The target is an SRPBCC family protein.

Target sequence: MGDYRQSITVGVPPALLFSYLADVHNLPKYMPRLTSAEPSGGDKVDVTARIDPEDAPEQDVAGEAWIKVVEDGKSLEWGAAGPHDYHGKLHIGPGDTERNATLVVELHTERTEGDQVDRGLQETLSGIKQAAESR

Starting nanobody, numbered sequentially like the target: DVQLVESGGGVVQPGGSLRLSCVASGYIFMIVLMGWYRQAPGKEREKVAHIYFDGKTDYADSAKGRFTISRDESKNTVYLQMNSLRPEDTAAYYCRAALFTSPDDYWGQGTLVTVSS

Backbone model:
Amino acid sequence: MGDYRQSITVGVPPALLFSYLADVHNLPKYMPRLTSAEPSGGDKVDVTARIDPEDAPEQDVAGEAWIKVVEDGKSLEWGAAGPHDYHGKLHIGPGDTERNATLVVELHTERTEGDQVDRGLQETLSGIKQAAESR
Amino acid sequence: DVQLVESGGGVVQPGGSLRLSCVASGYIFMIVLMGWYRQAPGKEREKVAHIYFDGKTDYADSAKGRFTISRDESKNTVYLQMNSLRPEDTAAYYCRAALFTSPDDYWGQGTLVTVSS
């Protein structure tokens, strides 16, 4: 059982970062294998993914994720459908200037995963930073 | 980063069965697929079976009807049940994982399956 936390500075104001992350249509911009993401009722999101770059669109794999606003303007939760307890929380706070935000990710798991979880979280945060800053 | 650890390989006679296991650990949130590949001496690594996050499976022609891929409730452990084994199934078997959040694939170190009389 473990809780993991990583953070990054994103060069956009906190409100803009929150709006960017709350819009599920942006998921493919920072989730490299996703080819689509669409709201499907409540907190649910229908997604498709491309497994290998050379695959045709009809080979994309469909699945279901969820994203929930926990505190408007400040925090979101997201995860995949299923019985396991993996889920992540994103917290958006002020950066060192009004033009920057601090993005914090927390991941809870029922398994002991070690420091490779921290590196994975940093890669995800860096992807979000790059996408948000390039919007 | 994801670690994959395979187990269950060994030596078996033709017609026998083995069950391979692959345990994923680390940053396994948002796995899009796990799968089994194999590489016989002097040959390229080839797909054996995939299981996707939505539960769908697919198999190489050489595996259909004999091998079954499955996943535990936690979705962090994947199995390959291999029945009716043949000498041409002799290979190192590797577990693969791919995540939504990374363009990179993760691979285990492999487990050896030898089918010989």
């Amino acid at each position: 059982m473990g809780d993991y936390r990583q953070s990054i500075t994103v060069g956009v104001p906190p409100a803009l970062l929150f709006s960017y992350l709350a819009d599920v249509h942006n998921l493919p911009k920072y989730m490299p294998r996703l080819t689509s993401a669409e709201p499907s009722g409540g907190d649910k999101v229908d997604v498709t993914a491309r497994i290998d770059p050379e695959d045709a669109p009809e080979q994309d794999v469909a699945g279901e994720a969820w994203i929930k606003v926990v505190e408007d303007g400040k925090s979101l939760e997201w995860g995949a459908a299923g019985p396991h307890d993996y889920h992540g929380k994103l917290h958006i706070g002020p950066g060192d200037t009004e033009r920057n935000a601090t993005l914090v990710v927390e991941l809870h798991t029922e398994r002991t995963e070690g420091d490779q979880v921290d590196r994975g979280l940093q890669e995800t945060l860096s992807g979000i930073k790059q996408a948000a800053e390039s919007r | 980063d994801v670690q994959l650890v395979e187990s269950g390989g060994g030596v078996v006679q033709p017609g026998g069965s083995l069950r391979l296991s692959c345990v994923a650990s680390g940053y396994i949130f948002m796995i899009v697929l796990m799968g089994w590949y194999r590489q016989a001496p002097g040959k390229e690594r080839e797909k054996v079976a995939h299981i996707y996050f939505d539960g769908k499976t697919d198999y190489a022609d050489s595996a259909k009807g004999r091998f079954t891929i499955s996943r535990d409730e936690s979705k962090n452990t994947v199995y390959l049940q291999m029945n009716s084994l043949r000498p041409e199934d002799t290979a190192a078997y590797y577990c693969r994982a791919a995540l939504f959040t990374s363009p990179d694939d993760y691979w285990g170190q492999g487990t050896l399956v030898t089918v010989s009389s």

All structures and changes in binding described here come from computation, and none has been measured.

The first trial, Y27K in the binder's CDR1, is expected to reduce affinity sharply. In the parent sequence, the tyrosine lies against target residues L107, V117, G120 and L121 and forms a hydrogen bond with T124. The lysine variant has no reliable modelled pose, so its contacts cannot be described. A flexible, charged side chain is probably a poor substitute for an aromatic ring on this largely nonpolar surface.

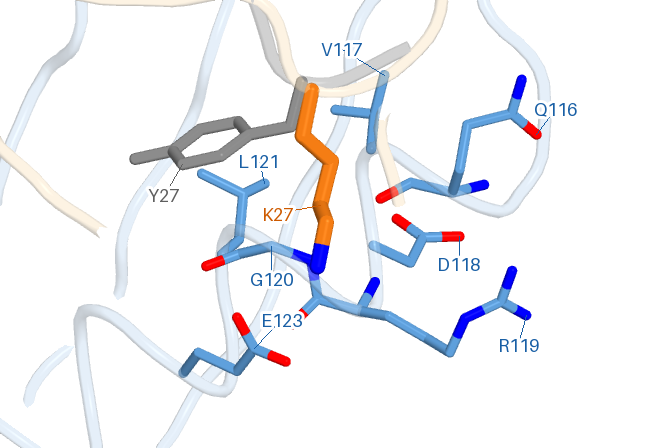
Y27K laid onto the parent's pose near target R119, G120 and L121, with the old side chain in gray, the new one in orange and target residues in blue. Here and below, any dashes link polar atoms that lie close in one sampled model; some don't hold up in repeat predictions, and the text doesn't count them.

D105P, in CDR3, is predicted to destabilize the complex severely. The parent's aspartate forms a salt bridge with target R33, although it also lies near the like-charged target D52. With proline, no binding arrangement can be assigned with confidence. The replacement both removes the charge and restricts the backbone, and either could be responsible.

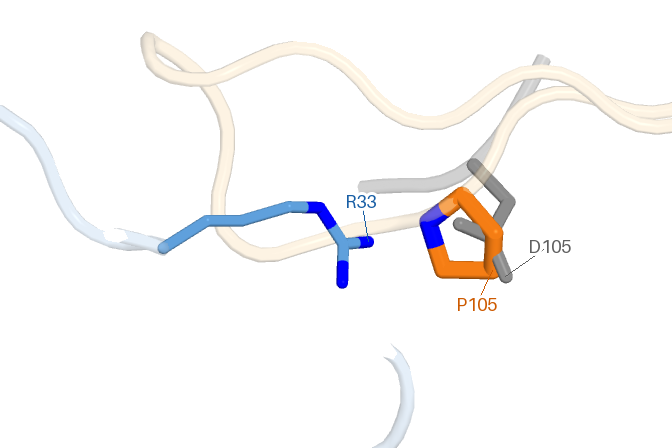
D105P shown with target R33.

The CDR3 replacement A98Y ranks far lower than the parent sequence. Alanine rests against target R33, and tyrosine keeps that contact while reaching target P53. However, the binder moves, and its Y27 loses contact with target V117 and G120. The ring seems to need more room than the original pose allows, so a local gain comes with disruption elsewhere.

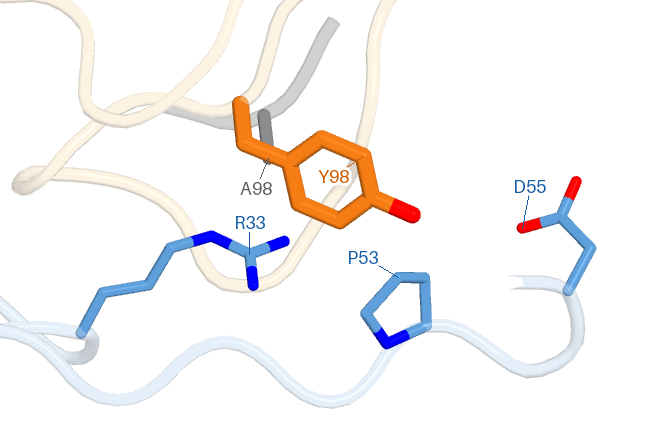
A98Y shown with target R33, P53 and D55.

F29R, in CDR1, is expected to reduce affinity. Phenylalanine sits among target W78, Y86, H87 and L107. Arginine retains L107, makes hydrogen bonds to T109 and the backbone of H84 and Y86, and forms a salt bridge with E113, but it also approaches the positive R111. These polar interactions apparently fail to repay the lost aromatic packing, and the starting sequence remains the parent.

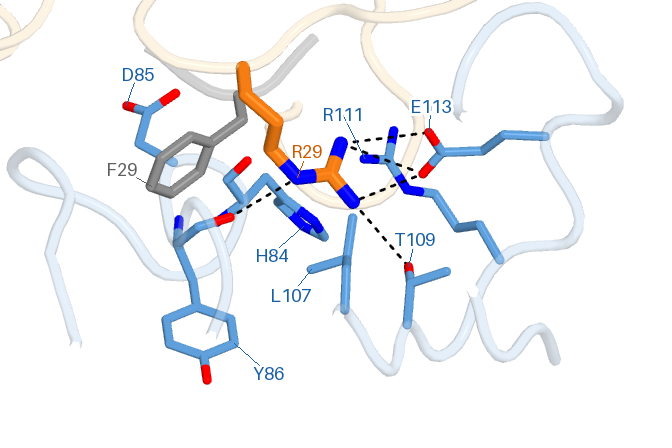
F29R shown with target H84, Y86, L107, T109, R111 and E113.

With D104E in CDR3, predicted affinity is essentially unchanged. Both residues bond to target R33 through the binder's backbone, an interaction that need not depend on side-chain length, and both carry a negative charge. The replacement is not kept.

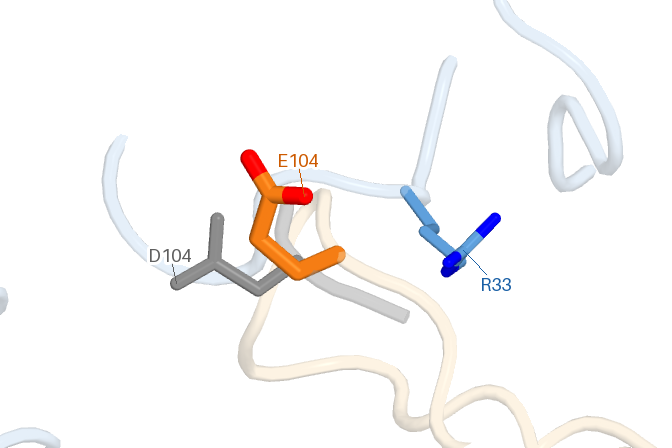
D104E shown with target R33.

I28L, in CDR1, is predicted to stabilize the complex. Isoleucine contacts target Y86, whereas leucine, in a shifted pose, settles among target V105, L107, L121 and T124. Binder Y27 leaves target V117 and G120, and binder F29 gains target M31. The two isomers differ in where they branch, and leucine's branch, farther from the backbone, probably lets it fit this hydrophobic patch between strand and helix. The variant becomes the parent sequence.

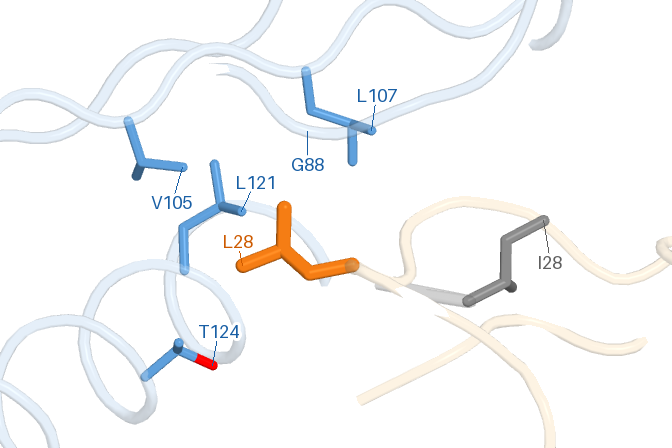
I28L, with the old binder laid onto the new pose, shown with target V105, L107, L121 and T124.

F29Y ranks far below this new parent. The binder's phenylalanine now lies among target M31, L34, A65 and W78, and the tyrosine variant yields no dependable pose. Since the only addition is a hydroxyl, a plausible explanation is that these nonpolar surroundings offer it neither space nor a hydrogen-bonding partner.

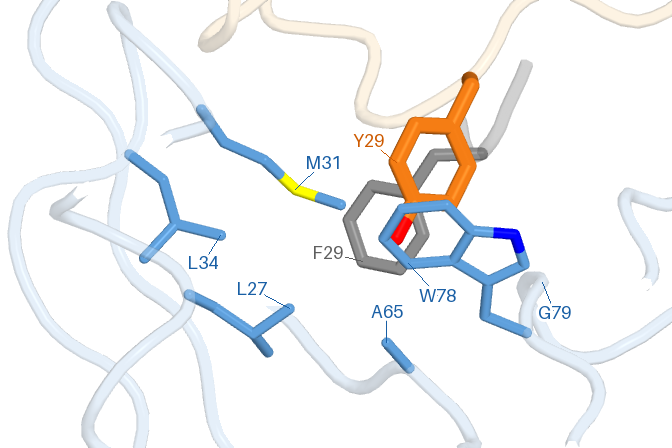
F29Y laid onto the parent's pose, shown with target M31, L34, A65 and W78.

The CDR3 replacement P103T is expected to enhance affinity. Threonine, like proline, touches target P32 and bonds through its backbone to target R33. Elsewhere, binder L99 gains a backbone hydrogen bond to R33 and binder K56 bonds to the backbone of target D60, while binder A98 and Y52 each give up an interaction. Removing the proline ring may let the loop settle more favorably, though the unchanged local contacts do not explain the gain. T103 is carried forward with L28.

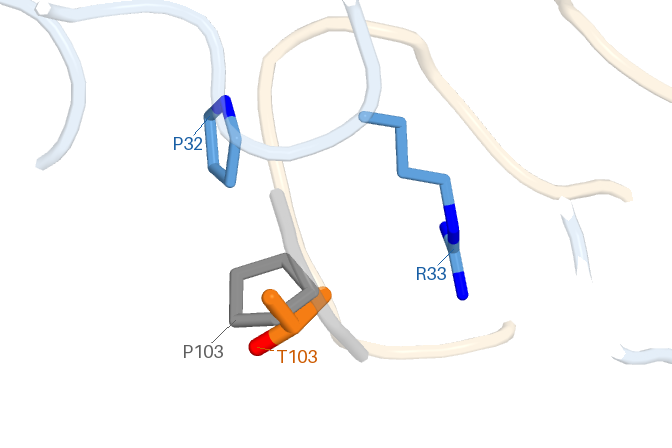
P103T shown with target P32 and R33.

L28T is predicted to destabilize the complex markedly. The binder's leucine contacts target W78, V105, L107, L121 and T124, but threonine only grazes Y86. The pose shifts, and binder Y27 leaves target H87 to return to G120, L121 and T124. Threonine branches close to the backbone, like the original isoleucine, and is also smaller and more polar. Neither residue occupies the patch, which supports the inference that leucine's shape matters.

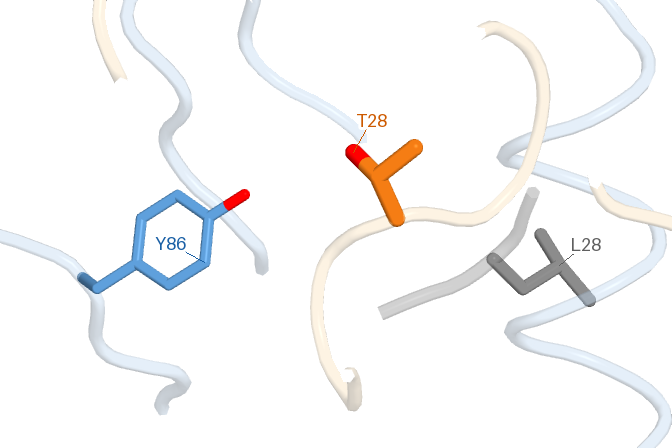
L28T, with the old binder laid onto the new pose, shown with target Y86.

M30A, in CDR1, ranks about level with the parent sequence. Methionine lies against target A65, G79 and A80, while alanine retains only a glancing contact with A80. Binder F53 also picks up that target residue, perhaps offering some compensation. The long side chain appears to contribute little on balance, but M30 stays in the parent.

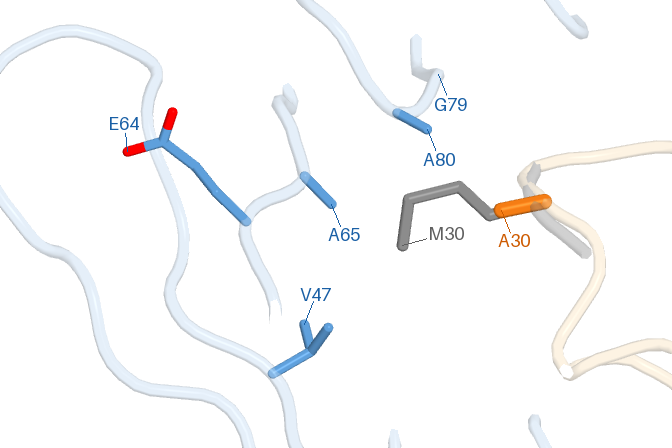
M30A shown with target A65, G79 and A80.

In CDR2, D54N is expected to enhance affinity. Aspartate touches target V61. Asparagine keeps this contact, adds target A62 and forms a hydrogen bond to its backbone, while neighboring binder F53 also gains V61. An amide can donate a hydrogen bond where a carboxylate cannot, and removing the charge may also help beside the target's acidic D60 and E64. N54 joins L28 and T103 in the parent sequence.

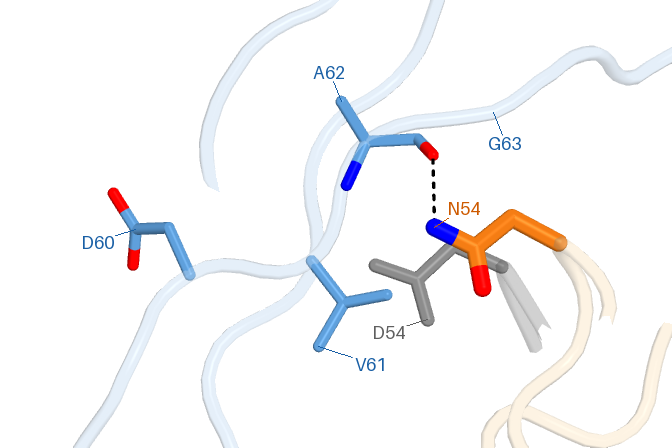
D54N shown with target D60, V61, A62 and G63.

T101Q, in CDR3, ranks much lower. Threonine fits against target M31, whereas glutamine merely brushes target Y30, M31, P32 and T124. The binder shifts, breaking the hydrogen bonds from its G26 to target T109 and from its Y27 to target H87. The longer polar side chain seems unable to reproduce threonine's compact fit.

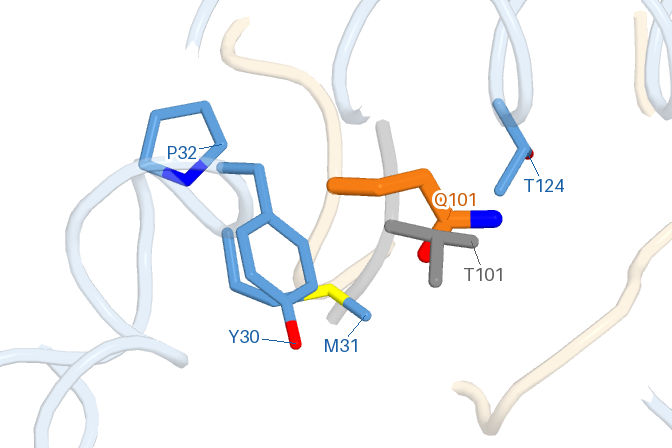
T101Q shown with target Y30, M31, P32 and T124.

A large loss of affinity is predicted for F100W, also in CDR3. Both residues pair backbone to backbone with target R33 and contact L34, but tryptophan exchanges target A49 for V47. The pose changes, and CDR1 again loses its bonds to target T109 and H87. The larger ring probably cannot be accommodated without displacing the binder.

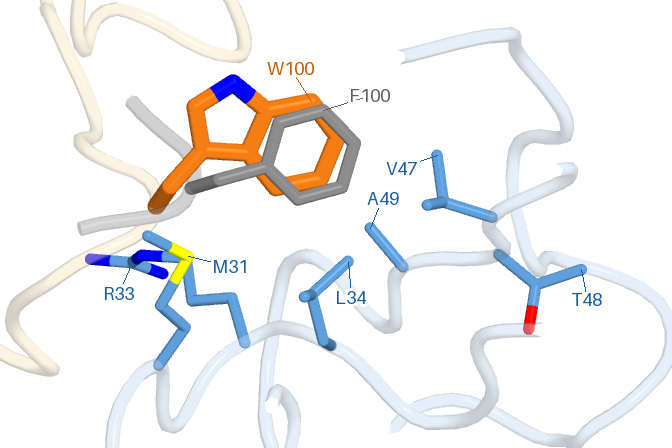
F100W shown with target R33, L34, V47 and A49.

F29I is predicted to destabilize the complex. In the current parent, phenylalanine is surrounded by target M31, L34, A65, I67 and W78, and its backbone pairs with that of H87. In the shifted variant, isoleucine lies instead against target L107 and L121, with a backbone hydrogen bond to D118. Taken with the arginine and tyrosine results, this suggests that the position favors a flat, wholly nonpolar ring, and that hydrophobicity alone is insufficient.

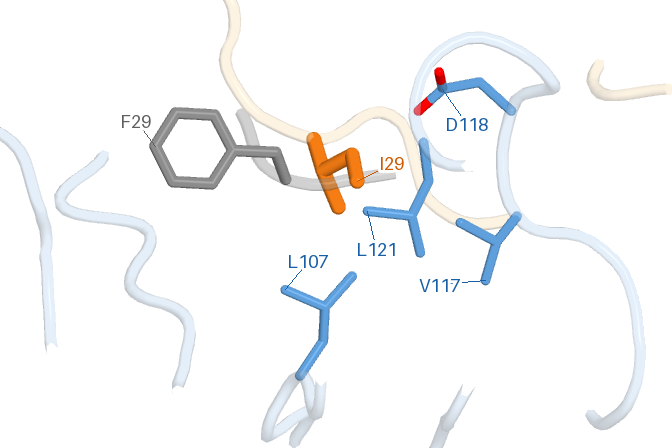
F29I, with the old binder laid onto the new pose, shown with target L107, V117, D118 and L121.

S102I, in CDR3, leaves expected affinity about the same. Serine and isoleucine each bond to target R33 through the backbone, and the larger side chain adds no packing of its own. That may explain the tolerance to so different a residue. The parent keeps S102.

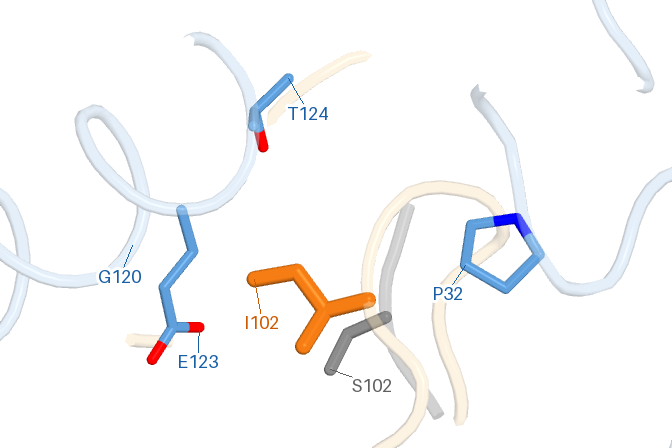
S102I shown with target P32, G120, E123 and T124.

D104Q ranks lower than the parent sequence. Glutamine preserves the backbone hydrogen bond to target R33 and removes a like-charge approach to target E123, yet the pose shifts and CDR1 loses its bonds to target T109 and H87. Because glutamate was tolerated in an earlier parent, a negative charge near R33 may be useful here, although the local contacts do not establish this.

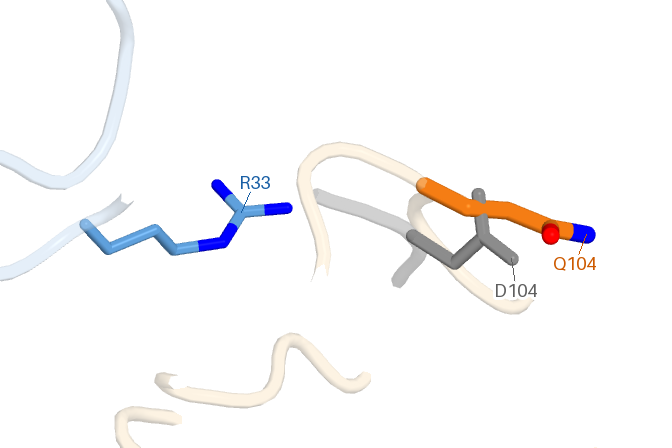
D104Q shown with target R33.

The best design overall is I28L/D54N/P103T, which ranks far higher than the starting nanobody and has a confidently predicted interface.

Final sequence: DVQLVESGGGVVQPGGSLRLSCVASGYLFMIVLMGWYRQAPGKEREKVAHIYFNGKTDYADSAKGRFTISRDESKNTVYLQMNSLRPEDTAAYYCRAALFTSTDDYWGQGTLVTVSS

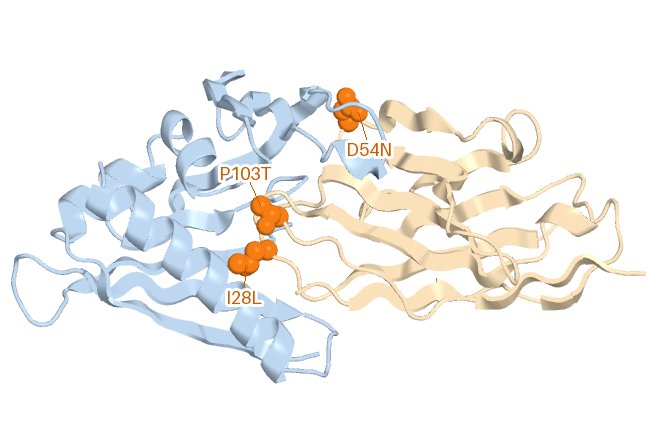
The whole final complex, with the target in pale blue, the binder in pale orange and the side chains that differ from the start as orange spheres.

For this target, the predictions favor a binder whose CDR1 presents nonpolar side chains of closely matched shape. Leucine at binder position 28 suits target V105, L107, L121 and T124, and phenylalanine at 29 suits the pocket formed by target M31, L34, A65, I67 and W78. Tyrosine at 27 engages target H87 in the final pose. In CDR2, a neutral amide at 54 is favored for bonding to the backbone of target A62, while binder Y52 and F53 cover the nearby strands.

CDR3 is modelled gathering around target R33, largely through backbone hydrogen bonds, with a salt bridge from binder D105. The predictions favor a small residue at 98, phenylalanine at 100, threonine at 101 and 103, and an acidic residue at 104. Binder positions 30 and 102 appear more permissive. They disfavor a positive charge at 27 or 29, early branching at 28 or 29, a hydroxyl on the ring at 29, added bulk at 98, 100 or 101, and proline at 105. A new contact is best judged by what happens to the rest of the interface, since several replacements that gain one locally are predicted to pull CDR1 out of place.